# Side-chain replacements in a nanobody against a Bacillus DUF1433 domain-containing protein

Target, a DUF1433 domain-containing protein from Bacillus: MKLESDKKERVKDKEQFLVIEAREHMEQYIKEGYKSIEQIDFSSEYDIDPTGGVEVRGYLNNDRDKKFSGIYDPTNKKIGVALVDAKEK

Starting nanobody (VHH): QVQLVESGGGLVQPGGSLRLSCAASGFTISNALIGWYRQAPGKQRELVARFLDPDNQMRADSVKGRFTISGDNAKNTVYLQMNSLKPEDTAVYYCNARIWDSSSGRYTGNYWGQGTQVTVSS

The site lies mainly on the target's strands, which present charged residues (D47, D49, E55, R57, K67) alongside small or nonpolar ones (S69, G70, I71, V81, A82, L83). Loop residues Y34, P50, T51 and E88 and the helical Y29 also contribute. The nanobody meets this surface with CDR2, CDR3 and part of its framework. Numbering is sequential along each chain and follows no antibody scheme.

All structures and all changes in binding described here are computed predictions, with no measurement to confirm them. Each candidate is made from and compared with the baseline, the best design up to that point.

## Candidate 1: R50L and L52F

Both replacements fall in CDR2. The binder's R50 forms a salt bridge with target E55, and its L52 packs against target S69 and L83.

The candidate ranks far lower, and the starting design remains the baseline. No reliable binding pose emerges. Leucine cannot pair with E55, which may account for the loss, but the two replacements cannot be judged separately.

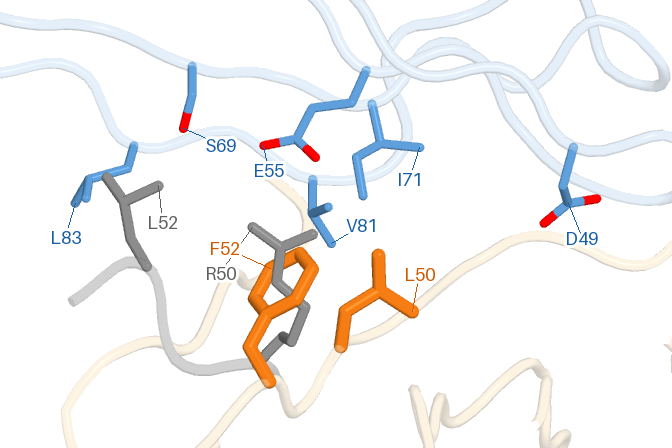
R50L and L52F near target D49, E55, S69, I71, V81 and L83, with old side chains in gray, new ones in orange and target residues in blue. The close-ups each come from a single predicted structure, whose polar contacts are dashed; only those that persist from model to model count as bonds in the text.

## Candidate 2: R50E and N110L

Glutamate replaces the arginine that pairs with target E55. In CDR3, leucine replaces N110, which only grazes target P50.

The result is a large predicted loss, and neither replacement is kept. The complex cannot be placed with confidence. A carboxylate facing the acidic D49 and E55 of the target would plausibly turn attraction into repulsion, although N110L may contribute.

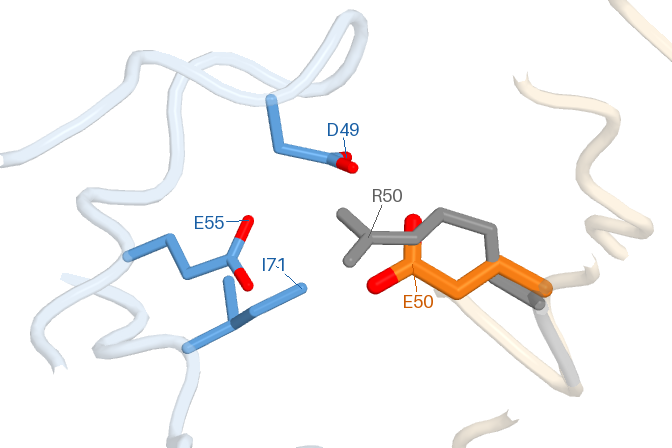
R50E laid onto the earlier design's pose, with target D49, E55 and I71.

## Candidate 3: L52P and R98S

The binder's L52 rests on target S69 and L83. Its R98, in CDR3, forms a salt bridge with target D47 and lies against target P50.

This pair ranks far below the baseline and is dropped. The pose is uncertain, and either replacement could be responsible: proline constrains the CDR2 backbone, while serine lacks both the charge and the reach of arginine.

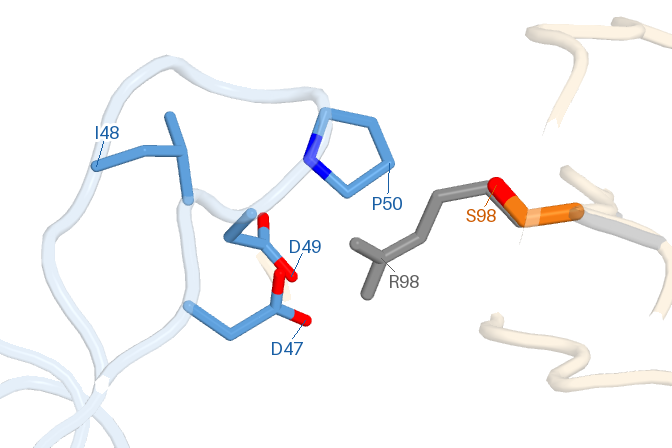
R98S laid onto the earlier design's pose, with target D47, I48, D49 and P50.

## Candidate 4: L52R and R59K

Arginine replaces the leucine that contacts target S69 and L83. Lysine replaces CDR2 residue R59, which has only marginal contact with target V81 and A82.

A large loss is predicted, leaving the baseline unchanged. No dependable pose is found. R59K preserves charge, so suspicion falls more on L52R, which would bring a positive group near target R57 and K67, but this is not tested alone.

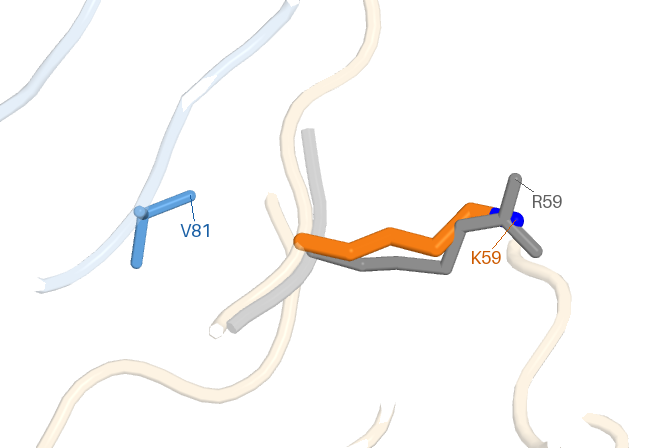
R59K beside target V81.

## Candidate 5: N56H and Q57D

These neighboring CDR2 positions both lie near target L83. The binder's N56 packs against it, whereas Q57 just brushes it.

The candidate ranks higher and becomes the baseline. H56 still packs on L83, and D57 remains at its margin. The binder's R50 now sits close to the like-charged target R57, which would not ordinarily help. The histidine ring may cover L83 better than an amide does, but the contacts do not clearly explain the predicted gain or assign it to one replacement.

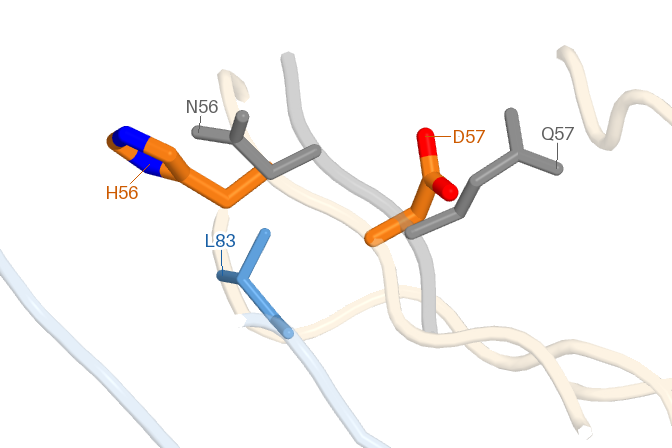
N56H and Q57D beside target L83.

## Candidate 6: R50H and M58V

In the new baseline, the binder's R50 bridges to both D49 and E55 of the target, with target R57 nearby. M58, in CDR2, lies across target S69, G70, I71, V81 and A82.

The prediction is a large loss, so both replacements are discarded. The model gives no trustworthy pose. Histidine is shorter than arginine and mostly neutral, and the branched valine has less reach than methionine, so both sets of contacts may suffer.

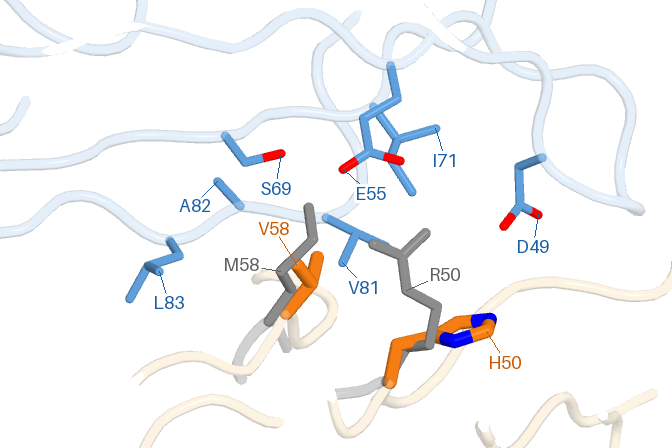
M58V and R50H laid onto the earlier design's pose, with target D49, E55, S69, I71, V81, A82 and L83.

## Candidate 7: R50I and N96V

Isoleucine replaces the arginine paired with target D49 and E55. Valine replaces CDR3 residue N96, which packs against target P50.

The candidate falls far below the baseline and is not retained. Its placement on the target is unresolved. A hydrocarbon side chain would leave the acidic pair without its positive partner, a likely cost whatever N96V does.

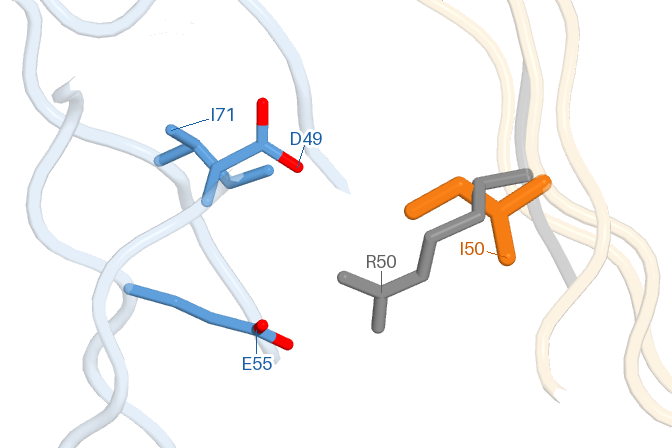
R50I laid onto the earlier design's pose, with target D49, E55 and I71.

## Candidate 8: D53F and D57S

Two CDR2 aspartates change together. In the baseline, the binder's D53 forms a salt bridge with target K67, while its D57 is at the edge of target L83.

With a large predicted loss, the baseline stands. There is no credible pose to inspect. Phenylalanine removes the pairing with K67 and adds considerable bulk, making D53F the likelier cause, though D57S is not ruled out.

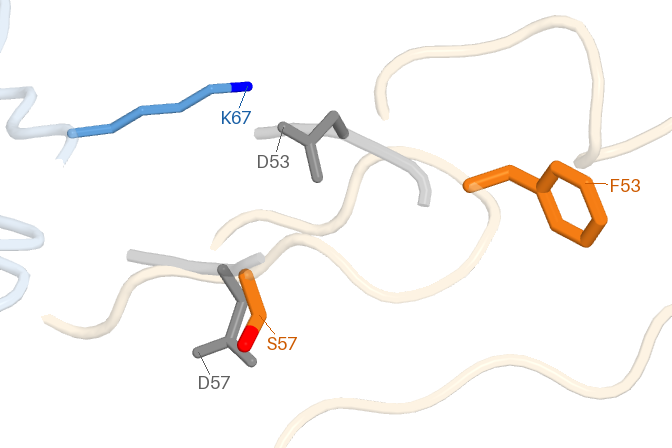
D53F and D57S laid onto the earlier design's pose, with target K67.

## Candidate 9: R50P and N110D

The binder's R50, partner of target D49 and E55, becomes proline. N110, in slight contact with target P50, becomes aspartate.

This combination ranks far lower and is set aside. Again the pose is undetermined. Proline removes the positive charge and may distort the backbone, while aspartate adds negative charge toward an acidic part of the target. Their effects are not separable.

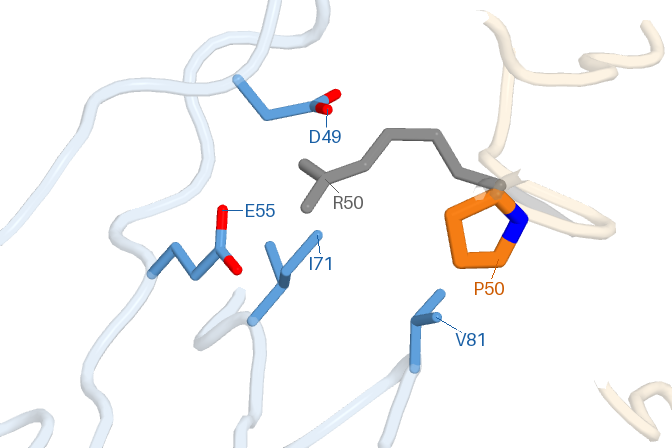
R50P laid onto the earlier design's pose, with target D49, E55, I71 and V81.

## Candidate 10: R59M and N110G

Both binder positions are peripheral: R59 lightly touches target V81 and A82, and N110 does the same at target P50.

The candidate ranks lower and is not carried forward. M59 keeps the marginal contact, while G110 has no persistent one. Elsewhere, the binder's K64 gains a hydrogen bond to the backbone of target A82 but loses its salt bridge with target E88. Binder L52 leaves target S69, and binder R50 moves away from target R57. These scattered changes suggest a shift in how the nanobody sits, with the lost contacts outweighing the benefits.

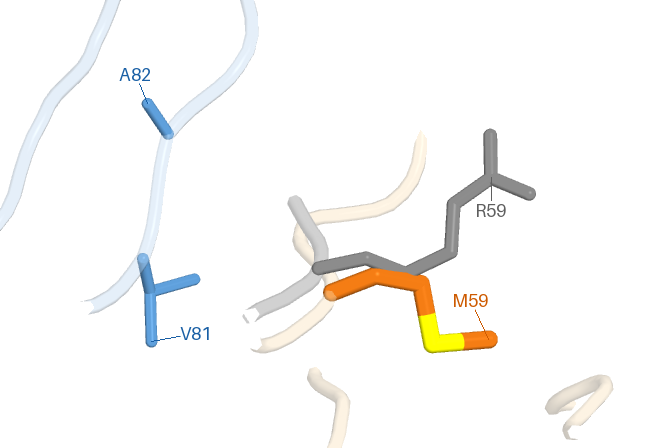
R59M beside target V81 and A82.

## Candidate 11: M58F

Phenylalanine alone replaces the binder's methionine that spans target S69, G70, I71, V81 and A82.

The predicted loss is large, and M58 stays. No well-defined complex results. This largely nonpolar patch probably has too little room for a broad, rigid ring, whereas an aliphatic chain can adapt to it.

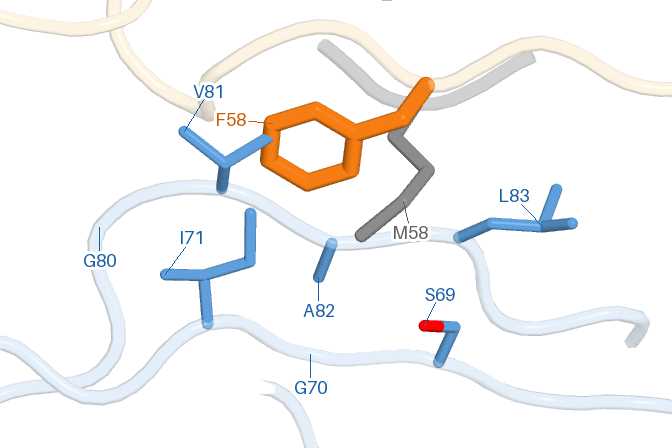
M58F laid onto the earlier design's pose, with target S69, G70, I71, G80, V81, A82 and L83.

## Candidate 12: D53G and N96G

Glycine replaces both the binder's D53, which pairs with target K67, and its N96, which contacts target P50.

The design ranks far lower and is rejected. It has no reliable pose. Removing both side chains sacrifices their contacts and may loosen CDR2 and CDR3, with the share of each unknown.

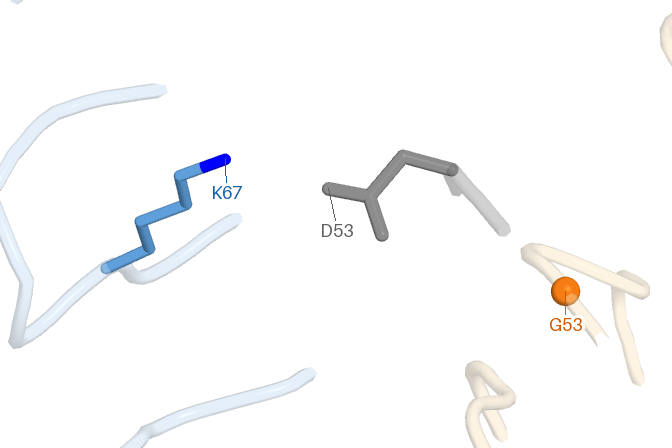
D53G laid onto the earlier design's pose, with target K67.

## Candidate 13: R98Q and N110Q

Two CDR3 residues become glutamine. R98 pairs with target D47 and packs against target P50, which N110 only skims.

A large predicted loss keeps the baseline in place. The binding arrangement is uncertain. Glutamine can form hydrogen bonds but no salt bridge, so losing the pairing with D47 is a reasonable explanation, although N110Q accompanies it.

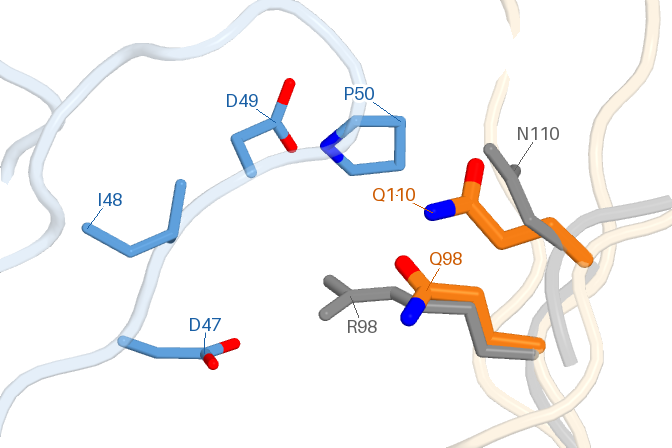
R98Q and N110Q laid onto the earlier design's pose, with target D47, I48, D49 and P50.

## Candidate 14: L52Y

Tyrosine replaces the binder's L52, which in this baseline packs only against target S69.

The replacement brings a predicted gain and enters the baseline. Y52 contacts target R57 and L83 as well as S69. A flat aromatic ring probably covers this stretch of the strands better than leucine, and it is well suited to lying against an arginine side chain.

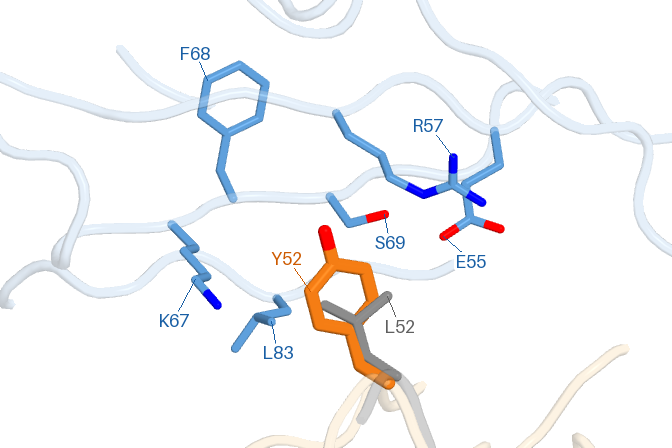
L52Y among target E55, R57, K67, F68, S69 and L83.

## Candidate 15: R98H

Histidine replaces the CDR3 arginine that bridges to target D47 and rests on target P50.

The candidate ranks far lower, so R98 is retained. No convincing pose is obtained. Because this replacement stands alone, it shows the position's importance in the predictions directly. Together with the serine and glutamine variants, it suggests that D47 needs a long, positively charged partner.

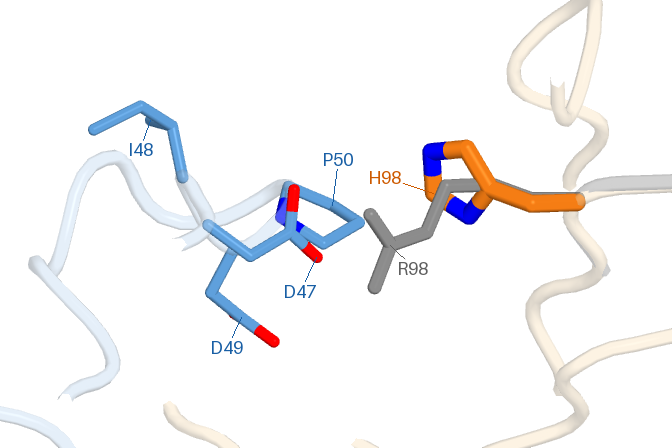
R98H laid onto the earlier design's pose, with target D47, I48, D49 and P50.

## Candidate 16: Y52I

Isoleucine replaces the binder's Y52, whose ring lies against target R57, S69 and L83.

The outcome is a large predicted loss, and tyrosine remains. I52 keeps only the contact with L83, and the backbone hydrogen bond between binder R59 and target A82 disappears. Hydrophobicity alone appears insufficient here: the compact, branched side chain covers less surface and may seat CDR2 differently.

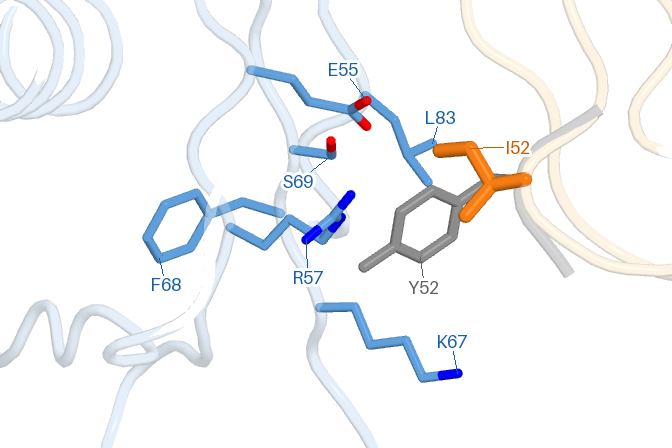
Y52I among target E55, R57, K67, F68, S69 and L83.

## Candidate 17: Y52F and M58L

The binder's Y52, which contacts target R57, S69 and L83, loses its hydroxyl. Leucine replaces M58, which in this baseline touches target E55, S69, G70, I71, V81 and A82.

The pair ranks higher and forms the new baseline. F52 keeps the ring's contacts and adds target K67. L58 retains S69, I71, V81 and A82 while giving up E55 and G70. The hydroxyl seems dispensable, and leucine may fit the nonpolar patch with less flexibility to lose, but neither replacement can be credited alone. Phenylalanine's presence here also points to R50L as the likelier problem in candidate 1.

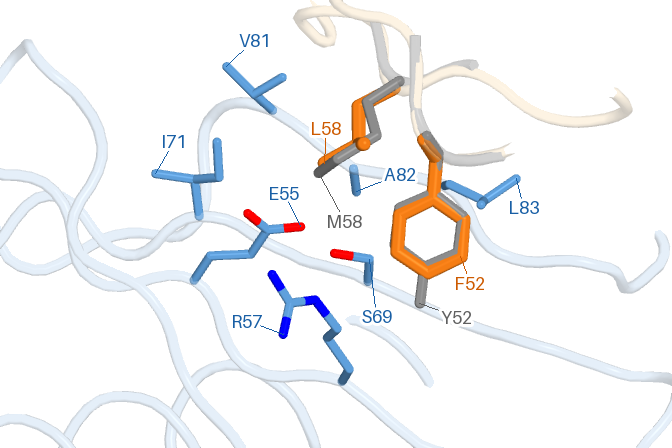
M58L and Y52F among target E55, R57, S69, I71, V81, A82 and L83.

## Candidate 18: D53E

Glutamate lengthens the binder's D53, the partner of target K67, by one methylene group without changing its charge.

The candidate ranks far lower, and aspartate is kept. E53 preserves the salt bridge and also packs against K67, so the contacts do not explain the predicted loss. The shorter side chain may better support the CDR2 conformation.

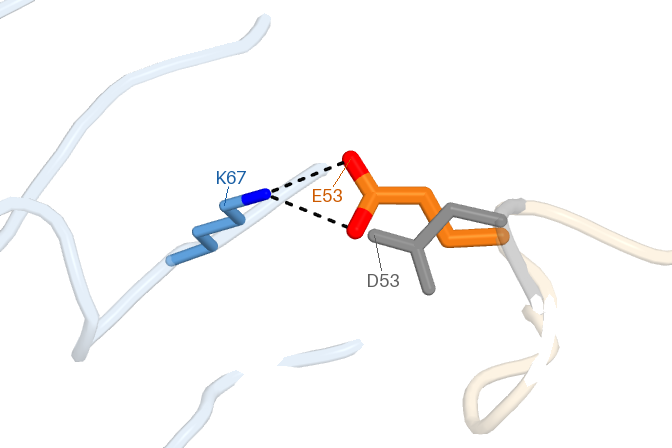
D53E beside target K67.

## Final design

Candidate 17 is the best design overall and ranks far higher than the start, with a confidently predicted interface. It carries L52F, N56H, Q57D and M58L, all in CDR2.

Final nanobody: QVQLVESGGGLVQPGGSLRLSCAASGFTISNALIGWYRQAPGKQRELVARFFDPDHDLRADSVKGRFTISGDNAKNTVYLQMNSLKPEDTAVYYCNARIWDSSSGRYTGNYWGQGTQVTVSS

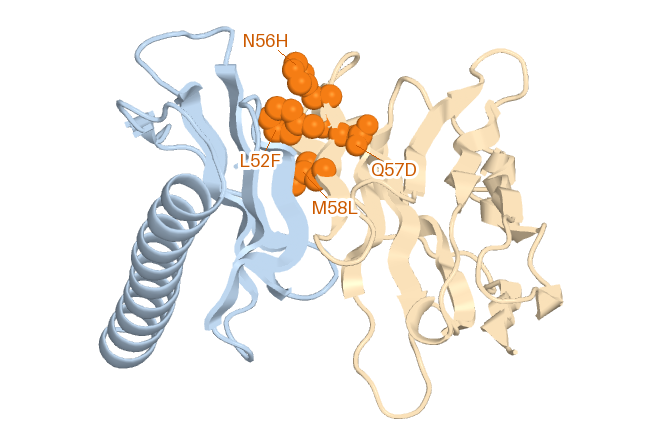
The final complex, with the target in pale blue, the binder in pale orange and side chains that differ from the start as orange spheres.

## What the target favors in a binder

The predictions favor close CDR2 packing on the target's strands. Binder position 52 does best with an aromatic ring over target R57, S69 and L83. Position 58 suits leucine or methionine against target I71, V81 and A82. H56, which lies on target L83, and D57 are supported only as a pair.

Around this packing, the predictions favor keeping the binder's charged partners: R98 for target D47, the short D53 for target K67, and R50 for target E55. Every candidate lacking R50 ranks far lower, even though this arginine lies near target R57, but each also carries a second replacement.

In the final model, the binder's Y37, N96, R98, N110 and W112 surround target P50. Framework residues D61 and K64 hydrogen-bond to target Y29, and K64 also reaches target Y34 and E88. Binder L47 packs on target V81, and the backbones of binder R59 and D61 bond to those of target A82 and G80. The framework contacts are not tested by replacement.

The clearest choices to avoid, each a large predicted loss on its own, are isoleucine at binder position 52, glutamate at 53, phenylalanine at 58 and histidine at 98. Preserving charge or hydrophobicity is not enough in these predictions, because side-chain length and shape also appear to matter.